Q: A proline sits in a helix of the target, N-hydroxyarylamine O-acetyltransferase from Imperialibacter, and a 64-residue minibinder is modelled against it.

The target sequence is MDIDKYLHRIDVSAREAPGARFLKHLHYQHLLHIPFENLDIHWGKEILLDTERLYKKIIEQKRGGFCYELNGLFYSLLTQLGFTCYMASARMPKPDGNLSLEFEHMCILVQLAGEVFLCDVGYGKGPVYPLKVLEENMQMSLNQFYRIRKEDEVGWWLDESDDGQSFEEKYLFSPKRRTLIEFIPRCLYQQTDPESHFRNGKMITQATPEGRKTLTEKMLIVNSRGKRTEHYLLNEDDFYIKLEEHFNIRRSTN

The starting binder is SEPEWLRQLREAVRRGDRPAIERVIRENLEPIAEFARSLGIDPDPRAIKRLARQLVRGLIEEAR

A model of the two together, with the target as the first chain:
Amino acid sequence: MDIDKYLHRIDVSAREAPGARFLKHLHYQHLLHIPFENLDIHWGKEILLDTERLYKKIIEQKRGGFCYELNGLFYSLLTQLGFTCYMASARMPKPDGNLSLEFEHMCILVQLAGEVFLCDVGYGKGPVYPLKVLEENMQMSLNQFYRIRKEDEVGWWLDESDDGQSFEEKYLFSPKRRTLIEFIPRCLYQQTDPESHFRNGKMITQATPEGRKTLTEKMLIVNSRGKRTEHYLLNEDDFYIKLEEHFNIRRSTN
Amino acid sequence: SEPEWLRQLREAVRRGDRPAIERVIRENLEPIAEFARSLGIDPDPRAIKRLARQLVRGLIEEAR
């Protein structure tokens, strides 16, 4: 993996020693330049959790990916920059009130100066900055409030709130060190099973300095400075026009 | 925590022993199917082969 090419892709001008300011900069810049997207699942392209292939797709071909790809590649960047970090498995609450299986989501835990930071560039609409893993310490990430809450000896909730008072459970992560290979079975499930929500339709979303842009099969949604604008798509061809115009991604022909 | 067939597969990959890789997969189709089921994969023969192939690719990456 070419680190300088990765840093260029996310508009980071220089390498720095591991530190909280540099981590915050990397995390934010990654989310500004690399979208969350599920396009390969809908284009019938196999997603492989192989760092060389992730680097080629995301950095060289200027694509995004979903949680396993984005966090798997970001983990590799952080490690090669000299950060002490590891991958963690997360379970998500389901509509029926139960938790998902392990490995439903992936996040990164970074150890810096006696503190632990939660990094997640793969949730889609998650925090744009690293979060300190401190029990019940409310933290801001742009216009959202986050809280990390210890559930038991082996689990921590990430909670999110629009107003700092009413929190929603986003996911339950474990501090147990995981490897990329452990995520392969759930990644394969998400690509292939009819019940995976990633198969419900093409979508791509990306943070902007003013908010967020999201493209689905039905509309382009732009959130800018608290204003939401919706542009309904004419047809499938319009999706690919908007995809190239707003995300610089062309339809796969292979 | 790791199944014995996965440990054997990991060791075969580390040695670059292709016949051993194929043997471990062939001899452990039912344990691999059980593993797939535990993680939500319907374990038809094509799904099992796909999972095994992706695991081998992941183990090759890990060994680098």

How are changes to it compared?

A: Each candidate is set against the parent sequence, the best design so far. All structures and binding outcomes here come from computed models of the complex, not from measurement.

Q: What does Q54G do in the binder's third helix?

A: Predicted affinity is lower. Gln54 hydrogen-bonds to target Glu46 and rests against target Leu48, whereas the glycine candidate cannot be placed reliably. Glycine's flexibility may unsettle the helix.

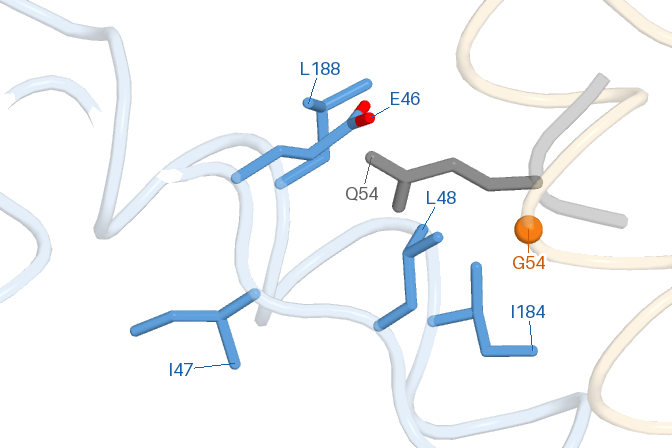
Q54G, with the old side chain in gray, the new residue in orange, and target residues including Glu46 and Leu48 in blue. Here and below, any dashes link polar atoms that lie close in one sampled model; the discussion ignores those that don't recur across predictions.

Q: And R53H, next door?

A: The prediction is essentially unchanged. Binder Arg53 forms a salt bridge with target Glu46, and histidine makes no lasting contact, so the bridge seems dispensable. The parent sequence keeps arginine.

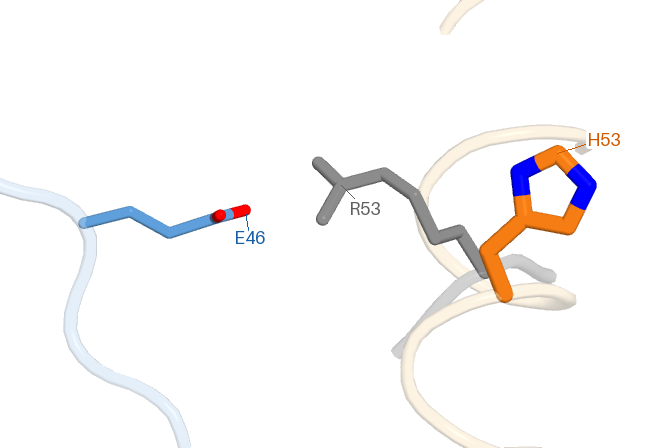
R53H with target Glu46.

Q: What about R57D, a turn further along?

A: It is predicted to bind worse. Binder Arg57 lies against target Leu48, near the like-charged target Arg53. Reversing the charge looks attractive, but yields no dependable pose. Arginine's particular fit may matter more than the repulsion.

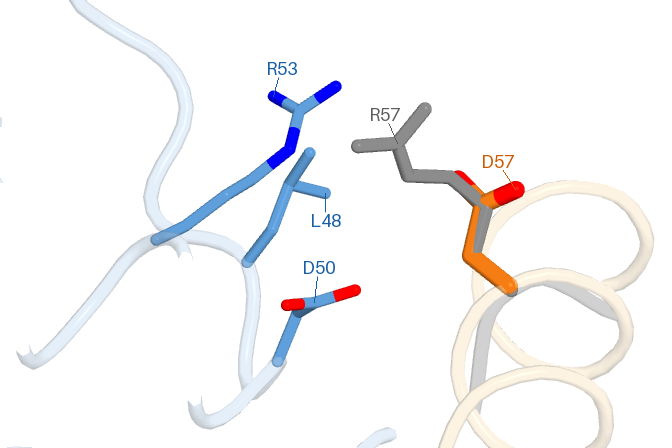
R57D with target Leu48, Delete-free Asp50 and Arg53.

Q: How does R57K fare?

A: It comes out behind in the prediction, also with an uncertain placement. Lysine preserves the charge, which suggests that arginine's reach or flat guanidinium group is what suits the surface around target Leu48.

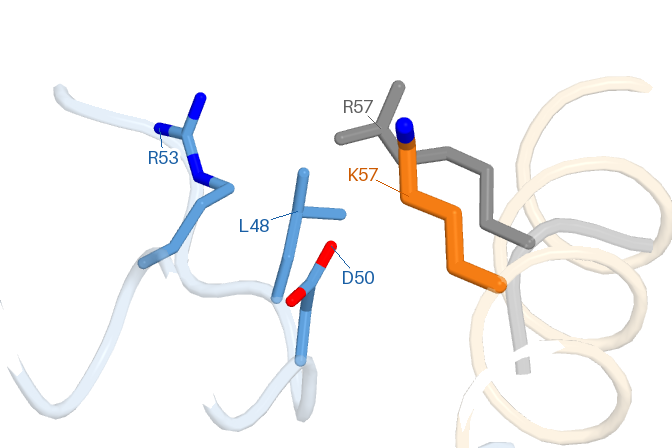
R57K with target Leu48, Asp50 and Arg53.

Q: What happens with G40M, in the loop after the binder's second helix?

A: That is a predicted loss. Gly40 only grazes target Leu101, Arg186, Tyr189 and Asp193, and methionine leaves the complex unresolved. The loop may need glycine's small size or backbone freedom.

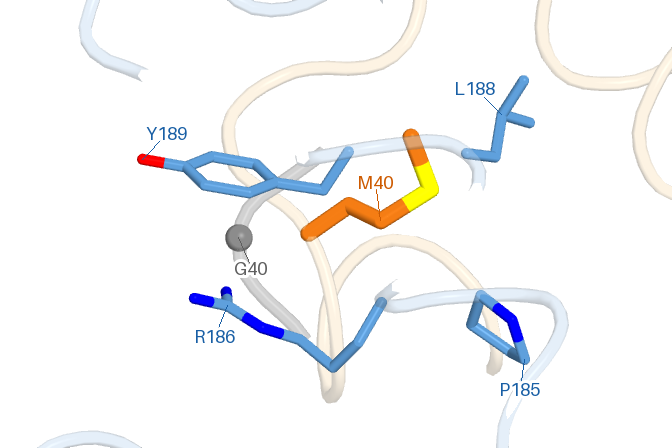
G40M beside target Pro185, Arg186, Leu188 and Tyr189.

Q: And E61S, late in the third helix?

A: Predicted affinity is much higher, and this candidate becomes the parent sequence. Glu61 touches and hydrogen-bonds to target Thr51, but holds its negative charge near target Asp50. Serine sits against Asp50 and bonds to the Thr51 backbone, probably relieving repulsion while keeping a polar anchor. Elsewhere, binder Arg64 settles against target Glu52, and binder Leu55 loses touch with target Ile181.

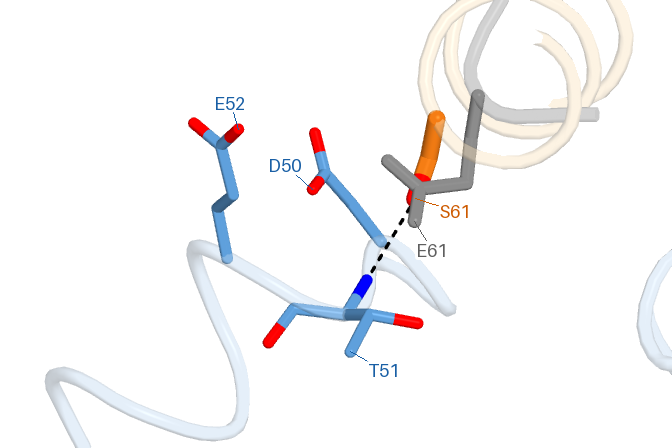
E61S with target Asp50, Thr51 and Glu52.

Q: What does R10Y do in the first helix?

A: It brings a large predicted loss. Arg10 merely brushes target Ile181, and the tyrosine candidate has no trustworthy pose. So slight a contact does not explain the result.

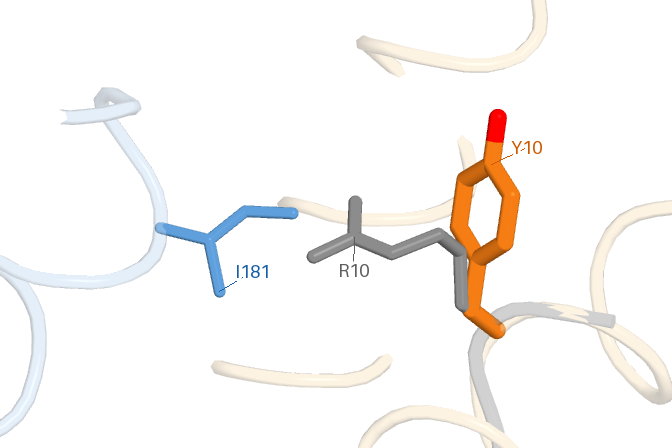
R10Y near target Ile181.

Q: Back in the loop, what about G40W?

A: It is predicted to bind far worse. Where glycine hardly meets the target, tryptophan presses on its Arg91, Leu101 and Glu102. A few other contacts appear, but binder Phe35 leaves target Pro185, binder Ile41 leaves target Leu188, and binder Leu39 loses its backbone hydrogen bond to target Arg186. The bulky ring apparently finds room at the expense of the central interface.

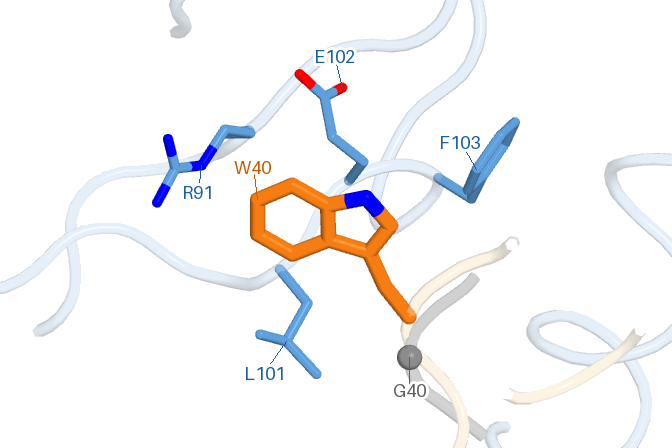
G40W, with the old binder laid onto the new pose, beside target Arg91, Leu101, Glu102 and Phe103.

Q: How does S61V compare with the parent sequence?

A: Predicted affinity is lower. Valine still touches target Asp50, but the hydrogen bond to the target's Thr51 backbone goes, as does the packing of binder Arg64 against target Glu52. Serine's hydroxyl seems to offer something beyond being uncharged.

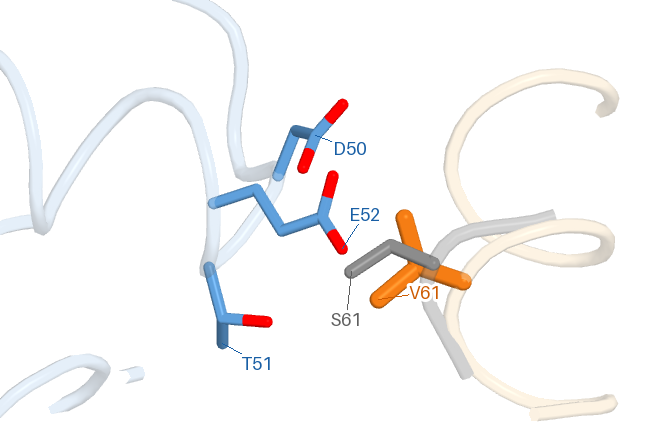
S61V with target Asp50, Thr51 and Glu52.

Q: And R64N, at the binder's C-terminus?

A: This candidate falls behind in the prediction. Arg64 lies against target Glu52 and forms a salt bridge with it. Asparagine holds no stable contact, probably because it is shorter and neutral.

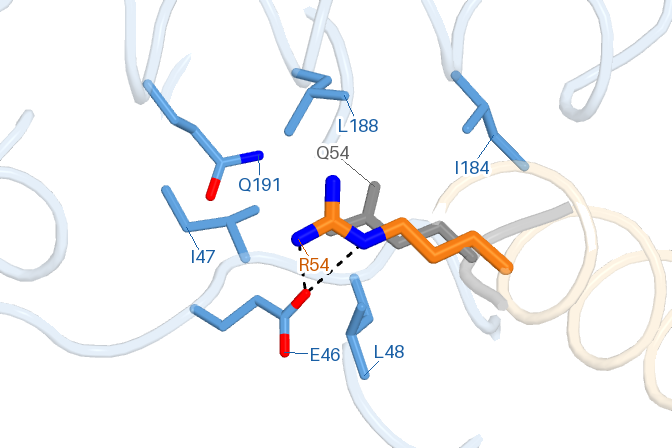
Q54R with target Glu46, Ile47, Leu48 and Ile184.

Q: I need the candidates in their proper order: Q54R comes between S61V and R64N. How does Q54R fare?

A: Predicted affinity is far lower. Arginine might be expected to pair with target Glu46, glutamine's hydrogen-bond partner, but no reliable complex emerges. The longer, charged side chain may fit poorly among the binder's nearby arginines. Neither this change nor the subsequent R64N is carried forward.

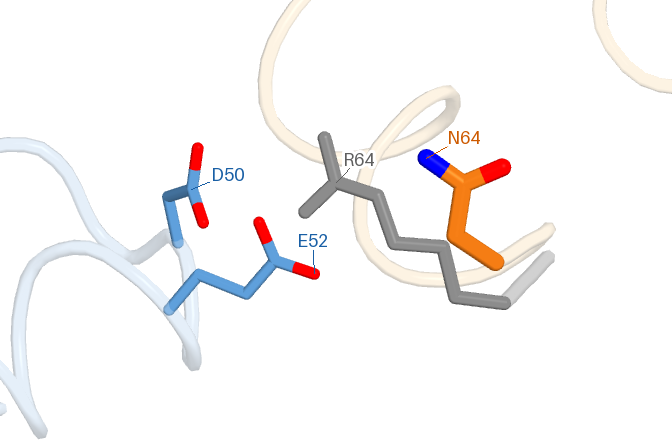
R64N with target Asp50 and Glu52.

Q: What does R50M do in the third helix?

A: The prediction stays about level, and Arg50 is retained. Both side chains lean on target Leu188, suggesting that this contact uses arginine's hydrocarbon stem more than its charge.

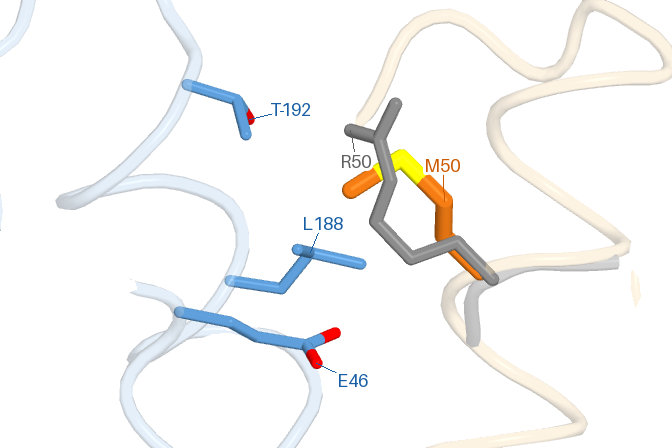
R50M with target Glu46, Leu188 and Thr192.

Q: And F35L, in the second helix?

A: It gives a predicted gain and joins the parent sequence. Phenylalanine and leucine both rest on target Pro185. The smaller side chain may fit the proline ring more comfortably, though the contacts alone do not show why.

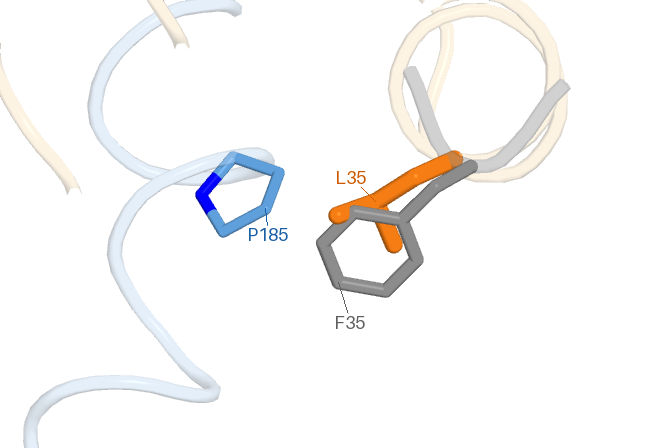
F35L against target Pro185.

Q: What about Q54A?

A: Predicted affinity is about the same, so glutamine stays. In this parent sequence, Gln54 hydrogen-bonds to target Glu46 and the Ile47 backbone, and touches Leu48. Alanine only skims target Leu48 and Ile184, while binder Arg57 gains contact with Leu48. Those hydrogen bonds appear optional, and alanine's preference for helices may explain why it is tolerated where glycine is not.

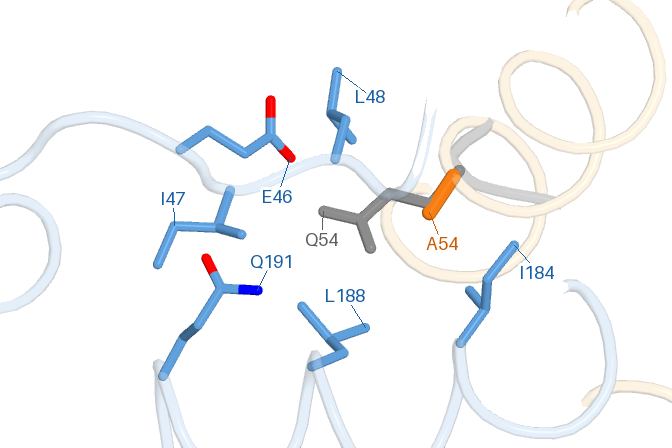
Q54A with target Glu46, Ile47, Leu48 and Ile184.

Q: How does L51I fare, in the third helix?

A: It comes out far behind in the prediction. Leu51 contacts both Pro185 and Leu188 of the target, while isoleucine reaches only Leu188. Binder Arg57 also gains contact with target Leu48 but loses a salt bridge that the parent sequence makes to target Asp50. Branching closer to the backbone probably spoils a close fit.

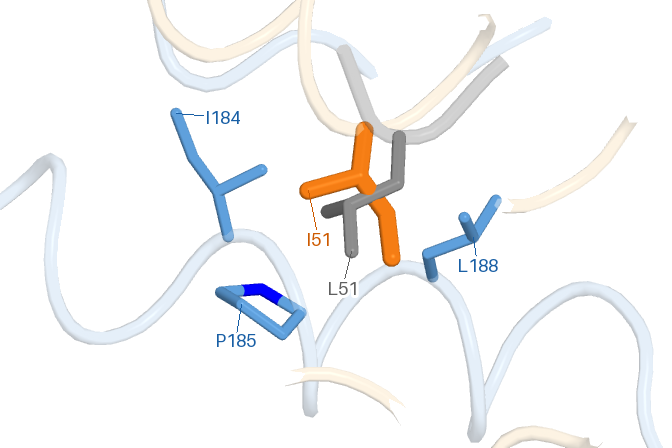
L51I with target Ile184, Pro185 and Leu188.

Q: And L51W?

A: The predicted loss is large, and the binder's position becomes uncertain. Tryptophan is likely too big for leucine's place against target Pro185 and Leu188, where shape seems to count as well as hydrophobicity.

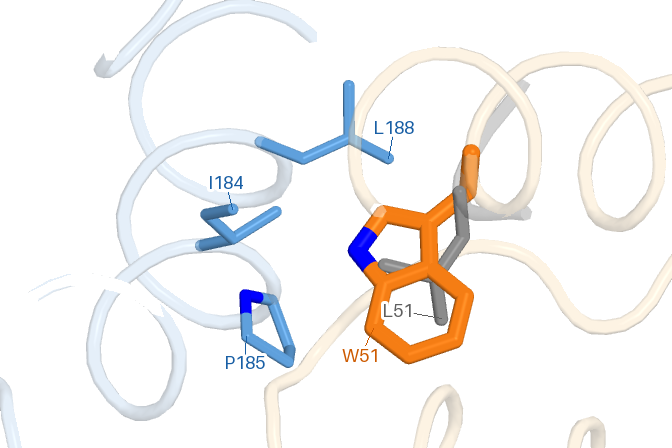
L51W, laid onto the earlier design's pose, with target Ile184, Pro185 and Leu188.

Q: What does L39Q do at the end of the second helix?

A: It is predicted to bind better and is carried forward. Leu39 touches target Phe103 and Pro185. Glutamine trades Phe103 for packing against target Arg186, keeping both the Pro185 contact and the backbone hydrogen bond to Arg186. A polar amide may suit that charged neighbor better.

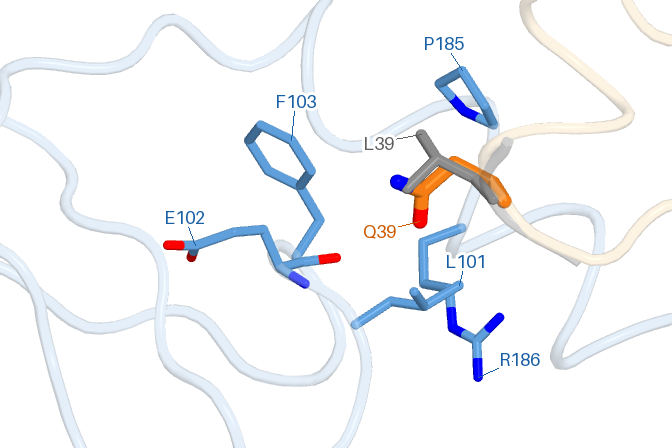
L39Q with target Phe103, Pro185 and Arg186.

Q: And R53N?

A: It makes no clear difference to the prediction and is not kept. Asparagine gives up the salt bridge to target Glu46 without a persistent replacement, again suggesting that this pair contributes little.

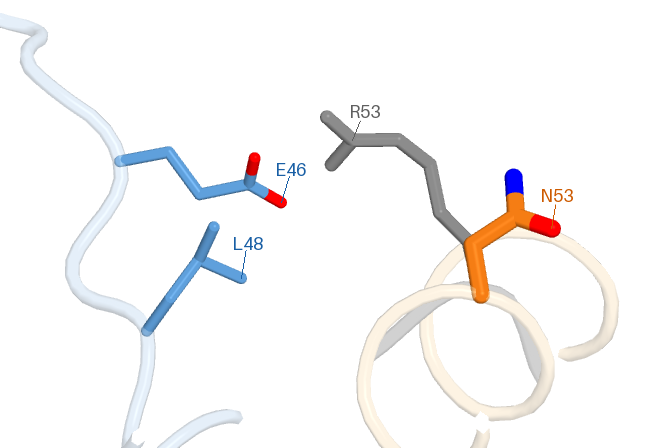
R53N with target Glu46 and Leu48.

Q: Which design is best overall?

A: F35L/L39Q/E61S, which has a confidently modelled interface and is predicted to bind far better than the start.

Its sequence is SEPEWLRQLREAVRRGDRPAIERVIRENLEPIAELARSQGIDPDPRAIKRLARQLVRGLISEAR

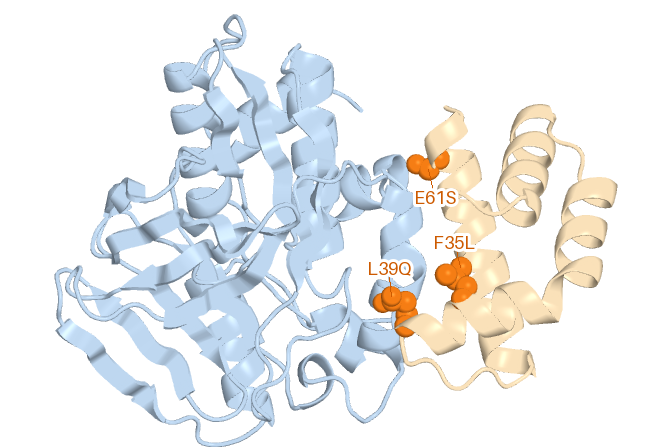
The final complex, with the target in pale blue, the binder in pale orange and the F35L/L39Q/E61S side chains as orange spheres.

Q: What does this target want from a binder?

A: The predictions favor closely fitted aliphatic side chains around target Pro185 and Leu188, supplied by binder Leu35, Leu51 and Ile41, with Gln39 beside target Arg186. Binder Leu55 and Leu59 extend this patch to target Ile184 and Ile181, though they, like Ile41, are not varied here. Along the target's acidic loop, the models prefer binder Arg57 and a small, hydrogen-bonding Ser61 near Asp50, and binder Arg64 against Glu52.

Binder positions 50 and 53 tolerate the substitutions tried, and 54 accepts alanine but not glycine or arginine. The predictions disfavor bulk at binder Gly40, isoleucine or tryptophan at 51, tyrosine at 10, and an acidic side chain facing target Asp50.